Q: The target is the Veg protein from Bacillota, with this sequence: MGEREELIRIRSALEKSVGQKVRLTAKKGRKKAVVRHGVIEETFPSIFTVKLDNTIEQLPSSSRRVSYSYTDILTKVIEIAKC
The starting minibinder is: NNEEVREILRDLKKLLKKAQGSPDDPEFIFNVMEKMIKSVDKLLSEAPDSKEAEKMRKELEKYKEQFKKLKKKYENQ

Folding the sequences together gives this model.
Amino acid sequence: MGEREELIRIRSALEKSVGQKVRLTAKKGRKKAVVRHGVIEETFPSIFTVKLDNTIEQLPSSSRRVSYSYTDILTKVIEIAKC
Amino acid sequence: NNEEVREILRDLKKLLKKAQGSPDDPEFIFNVMEKMIKSVDKLLSEAPDSKEAEKMRKELEKYKEQFKKLKKKYENQ
């Protein structure tokens, strides 16, 4: 009950932030954090998408979009900040 | 909760239609759909047995089949 209410609040905040430039810090593998910048693109009931800034010249265009679950924010697997 | 599952199923249907067209980024769309399918599977596995939950499980299985067929089609291109 409390977790669902918090997920609803996280989803609502992200819905209001579509188009917002953000910094995302994600833990990858055993001990590394990956920092990415992008724009919140679209929200769905359990996930949202981000269009990443093209900061690496060799990335193909199809790798410029990622998705995260709202649970990833709740559990701090991903941290998101406005920038 | 059954309303959350219904919303995900609606969006999954929408994404399946996008994938049947000529999407800009089909690999990304398939990754999104796969995450949605996993999320609904989890929610339905936690749901109490009911007629509505059973209907939603059948609907999910239909979308999973459509997803697999579309994914296979794109992998063969």
């Amino acid at each position: 009950m409390g977790e669902r209410e918090e997920l609803i609040r996280i989803r609502s905040a992200l819905e209001k932030s579509v188009g917002q430039k953000v910094r995302l810090t994600a833990k990858k593998g055993r001990k590394k954090a990956v920092v990415r910048h992008g724009v919140i693109e679209e929200t769905f009931p359990s996930i949202f998408t981000v269009k990443l800034d093209n900061t690496i010249e060799q990335l193909p265009s199809s790798s410029r979009r990622v998705s995260y679950s709202y649970t990833d924010i709740l559990t701090k697997v991903i941290e998101i900040a406005k920038c | 909760n059954n309303e959350e599952v219904r919303e995900i199923l609606r969006d999954l249907k929408k994404l399946l239609k996008k994938a049947q067209g000529s999407p800009d980024d089909p690999e990304f769309i398939f990754n999104v759909m796969e995450k949605m399918i996993k999320s609904v599977d989890k929610l339905l596995s936690e749901a109490p047995d009911s007629k509505e939950a059973e209907k939603m499980r059948k609907e999910l299985e239909k979308y999973k089949e459509q997803f697999k067929k579309l994914k296979k089609k794109y992998e063969n291109q």

A: All the structures, and every judgment of whether binding rises, falls or holds, are computed rather than measured.

Q: Is binding preserved with V to A at binder position 32?

A: No, it's predicted to drop. V32, in the binder's second helix, rests against target I47. With alanine, no reliable bound arrangement emerges, perhaps because this sequence needs that hydrophobic contact. The starting design remains the parent sequence.

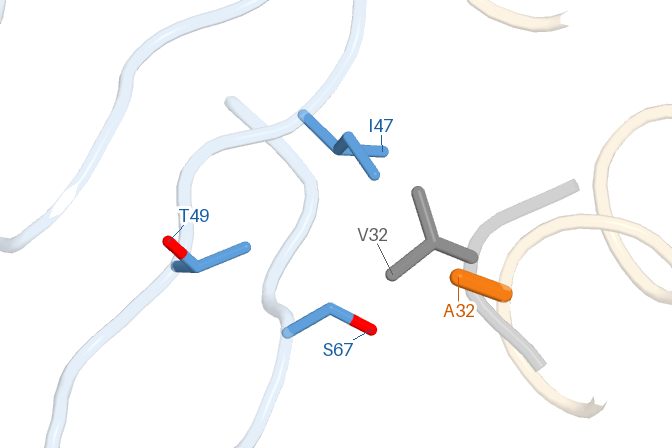
V to A at position 32, with the old side chain gray, the new one orange, and target I47, T49 and S67 blue. In every panel, a dashed line is a polar contact in that particular model; the text goes by what most predictions agree on, which may be fewer bonds.

Q: Before I order D to A at position 11, does it hurt binding?

A: No, it's predicted to help. D11, in the first helix, lies against target F44 and P45, whereas alanine just grazes P45. Removing a charge from this nonpolar patch probably outweighs losing binder D25's contact with target S62 and binder K35's hydrogen bond to the target S67 backbone. This becomes the parent sequence.

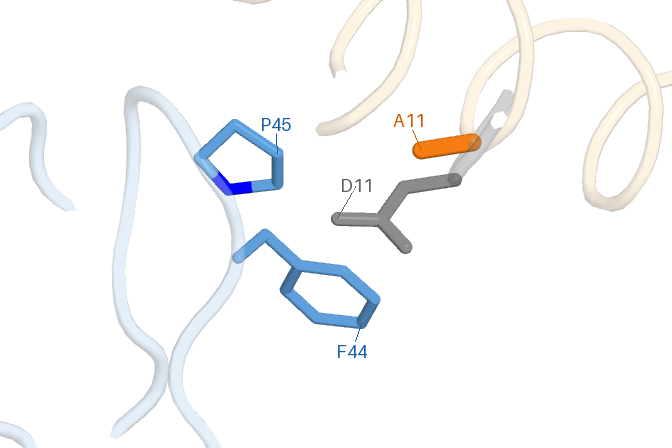
D to A at position 11, beside target F44 and P45.

Q: Say whether F to Q at position 28, with K to N at position 35, hurts or helps.

A: It hurts predicted binding. In the second helix, F28 covers target T49, R65 and V66, while K35 lies along target I47, S67 and Y68 and hydrogen-bonds to S67. The variant has no dependable placement. Both replacements give up nonpolar surface, but their effects can't be separated. Neither is kept.

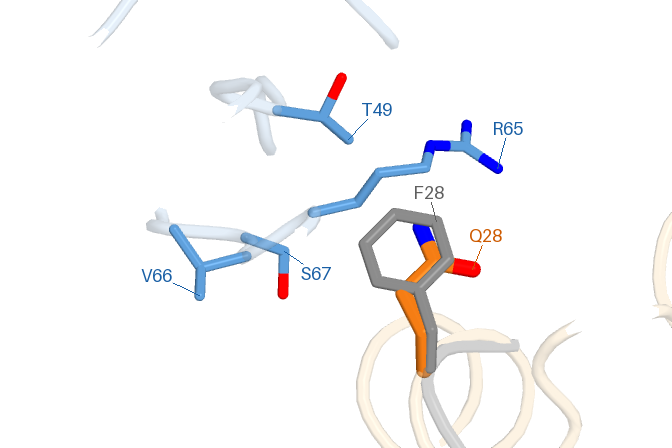
F to Q at position 28, overlaid on the parent's pose, with target T49, R65, V66 and S67.

Q: Does D to E at position 25, with V to A at position 32, improve binding?

A: Yes, predicted binding goes up. Loop residue D25 has no lasting target contact, but the longer glutamate forms a salt bridge with target R65. A32 only brushes target I47 and S67. The same alanine fared worse in the starting design, so the new bridge or A11 may compensate, though no variant isolates that. Both replacements carry forward.

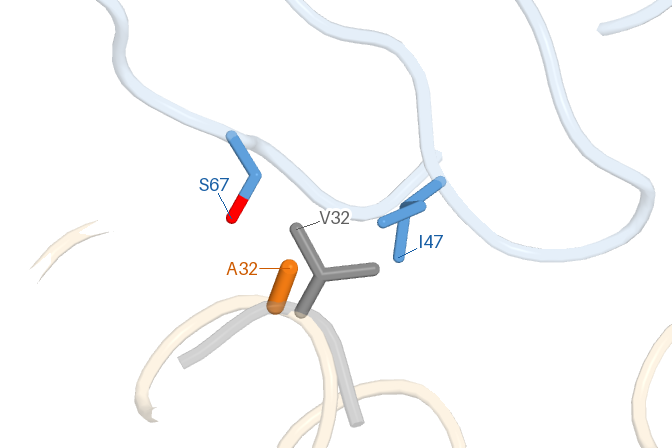
V to A at position 32, near target I47 and S67.

Q: Is binding preserved with E to A at position 7?

A: Yes, essentially preserved in the prediction. Alanine keeps this first-helix position against target P45 but loses the salt bridge to target R11, while binder E25 picks up target S63. That bridge seems dispensable. The parent sequence retains E7.

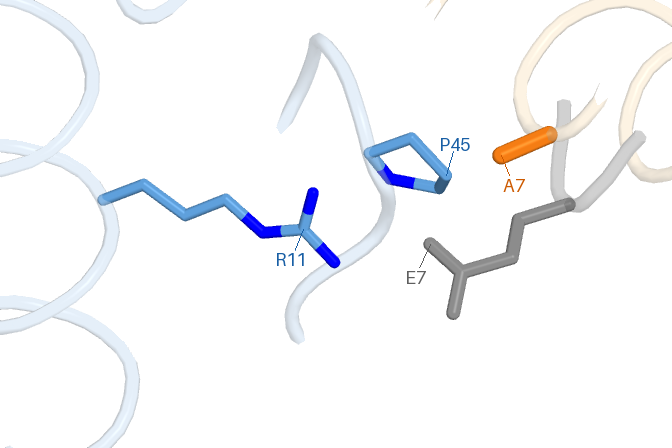
E to A at position 7, with target R11 and P45.

Q: Would K to A at position 35 hurt?

A: Yes, predicted binding suffers badly. K35 leans on target I47 in the parent sequence, and with alanine the binder finds no convincing placement. Lysine's long hydrocarbon stem probably supplies packing that a methyl group cannot. K35 stays.

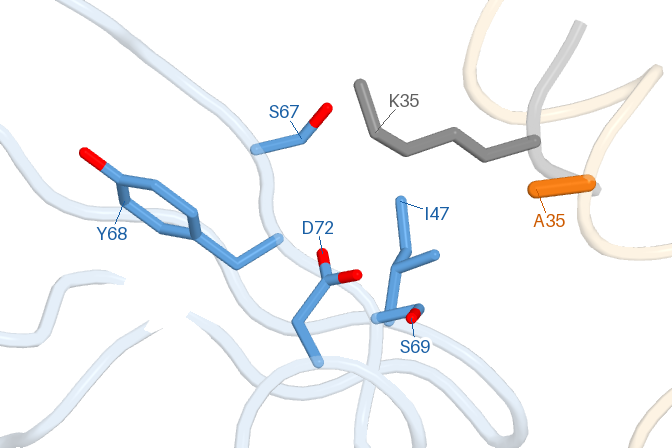
K to A at position 35, with target I47, S67, Y68, S69 and D72.

Q: Does A to D at position 11 hurt or help?

A: It hurts greatly in the prediction. A11 lightly touches target F44, and restoring aspartate leaves the bound arrangement uncertain. This again suggests that a carboxylate is poorly suited to the nonpolar patch. A11 stays.

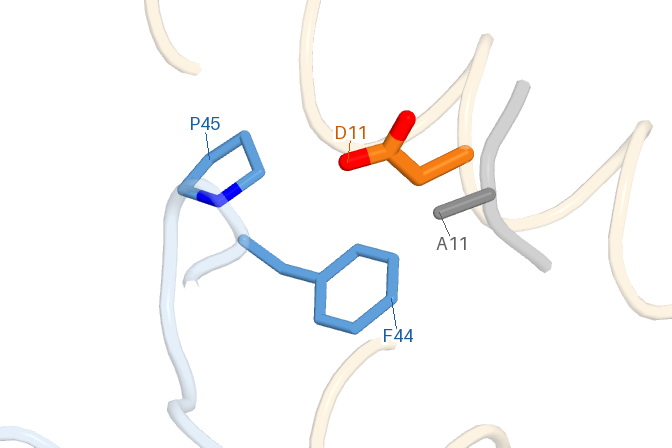
A to D at position 11, beside target F44 and P45.

Q: Does E to D at position 4 make it bind better?

A: Yes, modelled binding improves. Either acid forms a salt bridge from the first helix to target R4, and binder A11 now settles against target P45. The shorter side chain may let the helix sit closer. D4 joins the parent sequence.

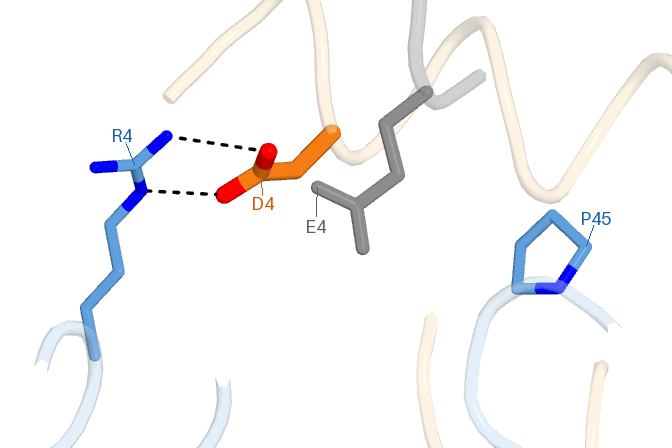
E to D at position 4, with target R4 and P45.

Q: Is binding preserved with L to M at position 43?

A: No, it's predicted to weaken. Neither side chain at this second-helix position keeps contact with the target, though binder E25 loses its packing against target R65. The cause is unclear, but could be a shift within the binder. L43 stays.

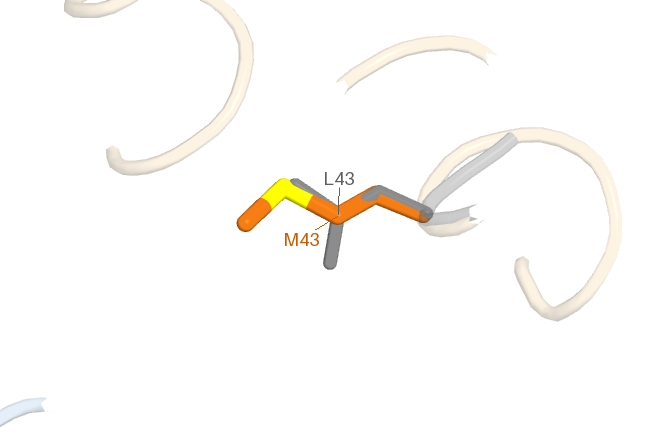
L to M at position 43, with no target residue close enough to draw.

Q: Before I order I to Y at position 29, does it hurt?

A: No, it's expected to help. I29, in the second helix, makes no persistent target contact, while tyrosine hydrogen-bonds to target R65. Its longer reach and hydroxyl group plausibly explain the gain. Y29 carries forward.

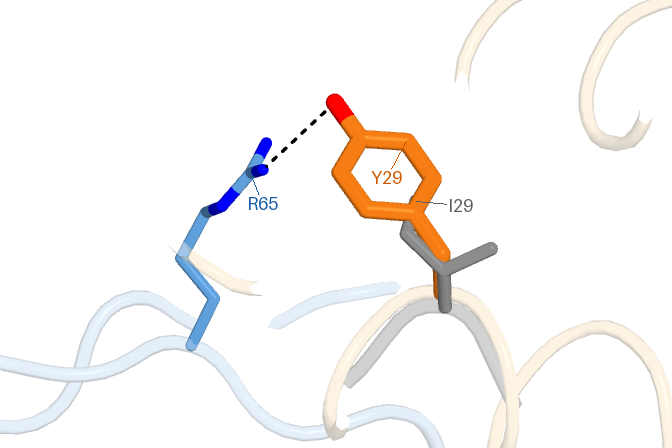
I to Y at position 29, with target R65.

Q: Say whether E to K at position 7 hurts or helps.

A: It hurts predicted binding sharply. Lysine still meets target P45, but puts a positive charge near target R11 in place of the salt bridge. Binder D4 gains a bridge to R11 and I8 reaches P45, while binder A11, K35 and K42 lose contacts with target P45, S67 and E3, respectively. Since alanine was tolerated, repulsion is a likelier cause than the missing bridge. E7 stays.

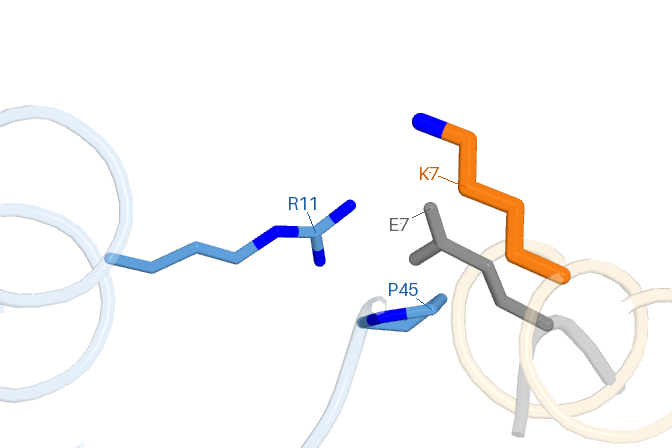
E to K at position 7, with target R11 and P45.

Q: Does E to D at position 27 improve binding?

A: No, predicted binding stays about the same. Neither acid at this second-helix position engages the target consistently. The parent sequence is unchanged.

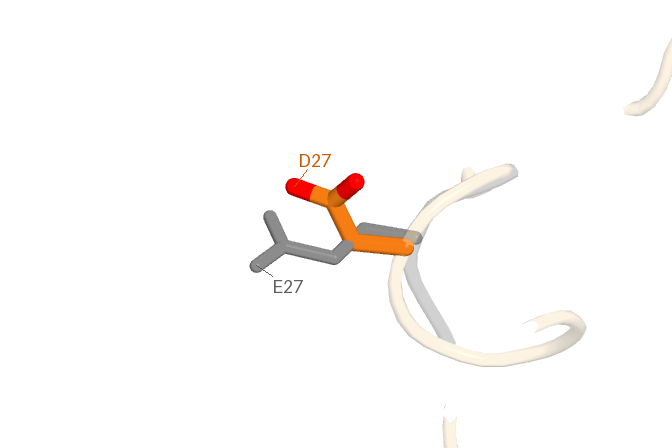
E to D at position 27, with no target residue within drawing range.

Q: Is binding preserved with K to F at position 42?

A: No, the prediction shows a large drop. K42, in the second helix, forms a salt bridge with target E3. Phenylalanine cannot pair with that charge and finds no stable target contact instead, which probably accounts for the loss. K42 stays.

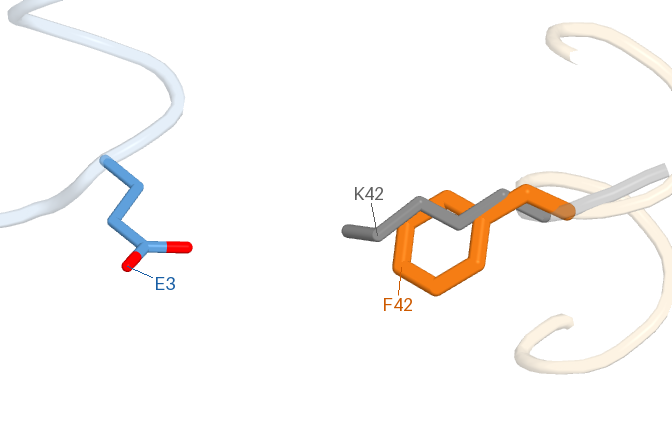
K to F at position 42, with target E3.

Q: Would I to E at position 8, with N to D at position 31, hurt?

A: No, the pair is predicted to be neutral. First-helix I8 rests on target S46, while glutamate hydrogen-bonds to its side chain and backbone and meets target P45. Second-helix position 31 skims target S67 either way. Binder K14 gains a salt bridge to target E42, A11 trades target P45 for F44, and K35 loses target S67 and Y68. Gains and losses may cancel. Neither replacement is kept.

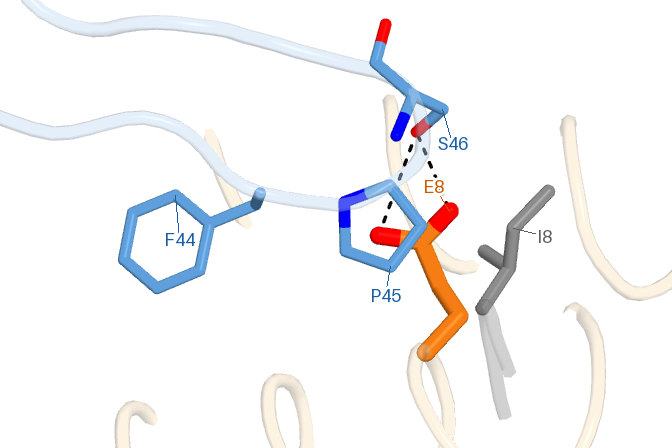
I to E at position 8, with target F44, P45 and S46.

Q: Does A to W at position 32 hurt or help?

A: It hurts severely in the prediction. A32 sits just within reach of target I47 and S67, and tryptophan yields no trustworthy complex. A site that has accommodated valine and alanine probably lacks room for so large a ring. A32 stays.

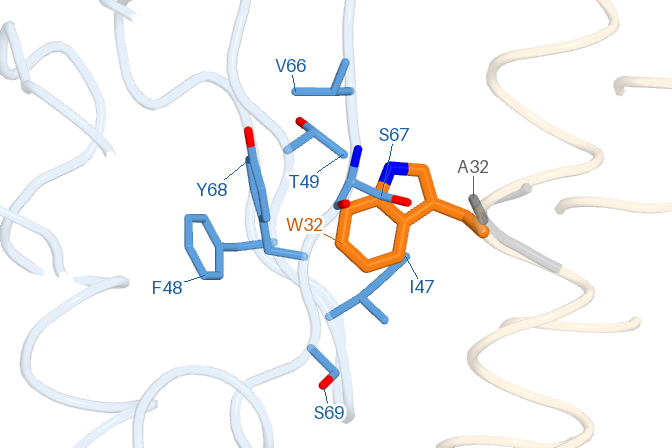
A to W at position 32, overlaid on the parent's pose, with target I47, F48, T49 and V66 through S69.

Q: Does D to E at position 4 make it bind better?

A: No, it's predicted to bind worse. The salt bridge to target R4 survives, and binder I8 and E25 even add contacts with target P45 and S63, respectively. The contacts don't explain the drop, but both directions of this replacement favor aspartate. D4 stays.

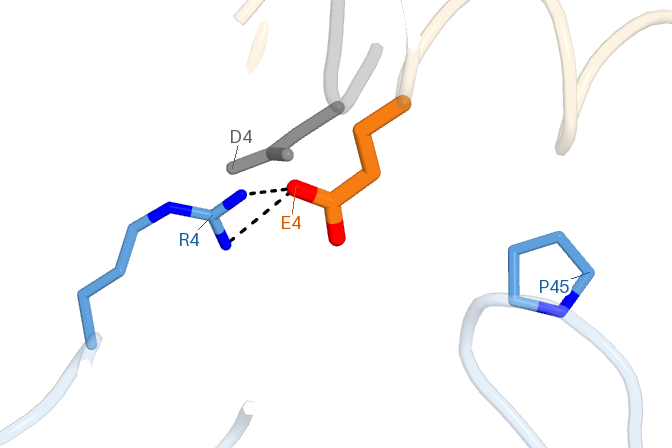
D to E at position 4, with target R4 and P45.

Q: Is binding preserved with L to F at position 15 and N to D at position 31?

A: Yes, computed binding is essentially unchanged. Leucine and phenylalanine both reach target F44 from the first helix, and position 31 still only grazes target S67. Binder M36 loses F44, so the larger ring may simply redistribute the packing. The parent sequence stands.

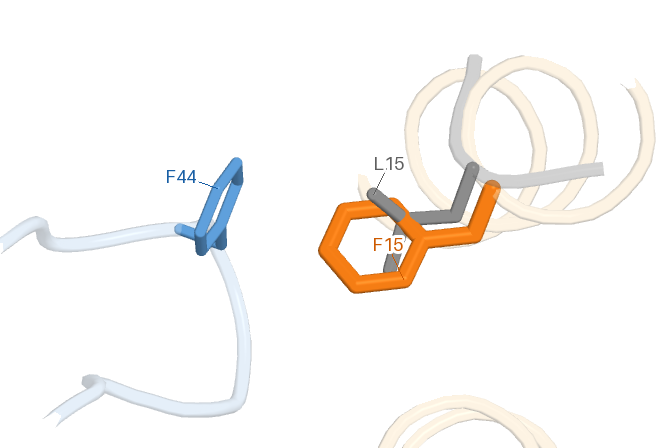
L to F at position 15, beside target F44.

Q: Before I order K to R at position 35, does it hurt?

A: Yes, predicted binding suffers. Arginine keeps lysine's packing on target I47, S67 and Y68, and adds hydrogen bonds to S67's side chain and backbone and a salt bridge to target D72. Those additions leave the decline unexplained. K35 stays.

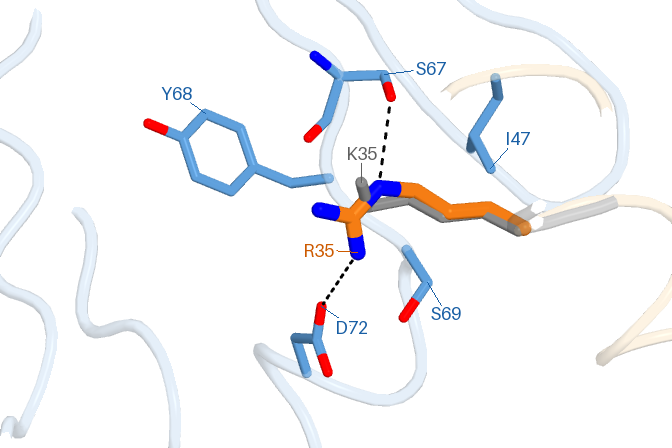
K to R at position 35, with target I47, S67, Y68, S69 and D72.

Q: Which design comes out best overall?

A: The one with E to D at position 4, D to A at 11, D to E at 25, I to Y at 29 and V to A at 32. Its interface is modelled with confidence, and it's predicted to bind far better than the start.

Its sequence is: NNEDVREILRALKKLLKKAQGSPDEPEFYFNAMEKMIKSVDKLLSEAPDSKEAEKMRKELEKYKEQFKKLKKKYENQ

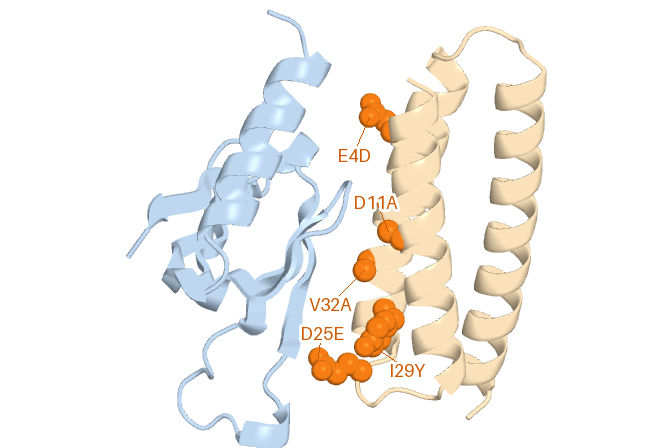
The final complex, with the target pale blue, the binder pale orange, and side chains that differ from the start as orange spheres.

Q: What does this target want from a binder?

A: The predictions favor a largely nonpolar center with complementary charges around it. Binder A11, L15 and M36 cover the target's F44 and P45, with M36 also reaching I47. Binder F28 and K35 lie across the target's strands, and lysine at 35 fares better than alanine or arginine. Position 32 suits a small side chain, though alanine comes out ahead only alongside A11 and E25.

Around that center, the predictions favor aspartate at binder position 4 for target R4, lysine at 42 for target E3, and glutamate at 25 and tyrosine at 29 for target R65. Position 7 accepts glutamate or alanine.

They argue against aspartate at 11, a positive charge facing target R11, a bulky ring at 32 or 42, and methionine at 43. Extra hydrogen bonds and salt bridges alone don't guarantee better predicted binding.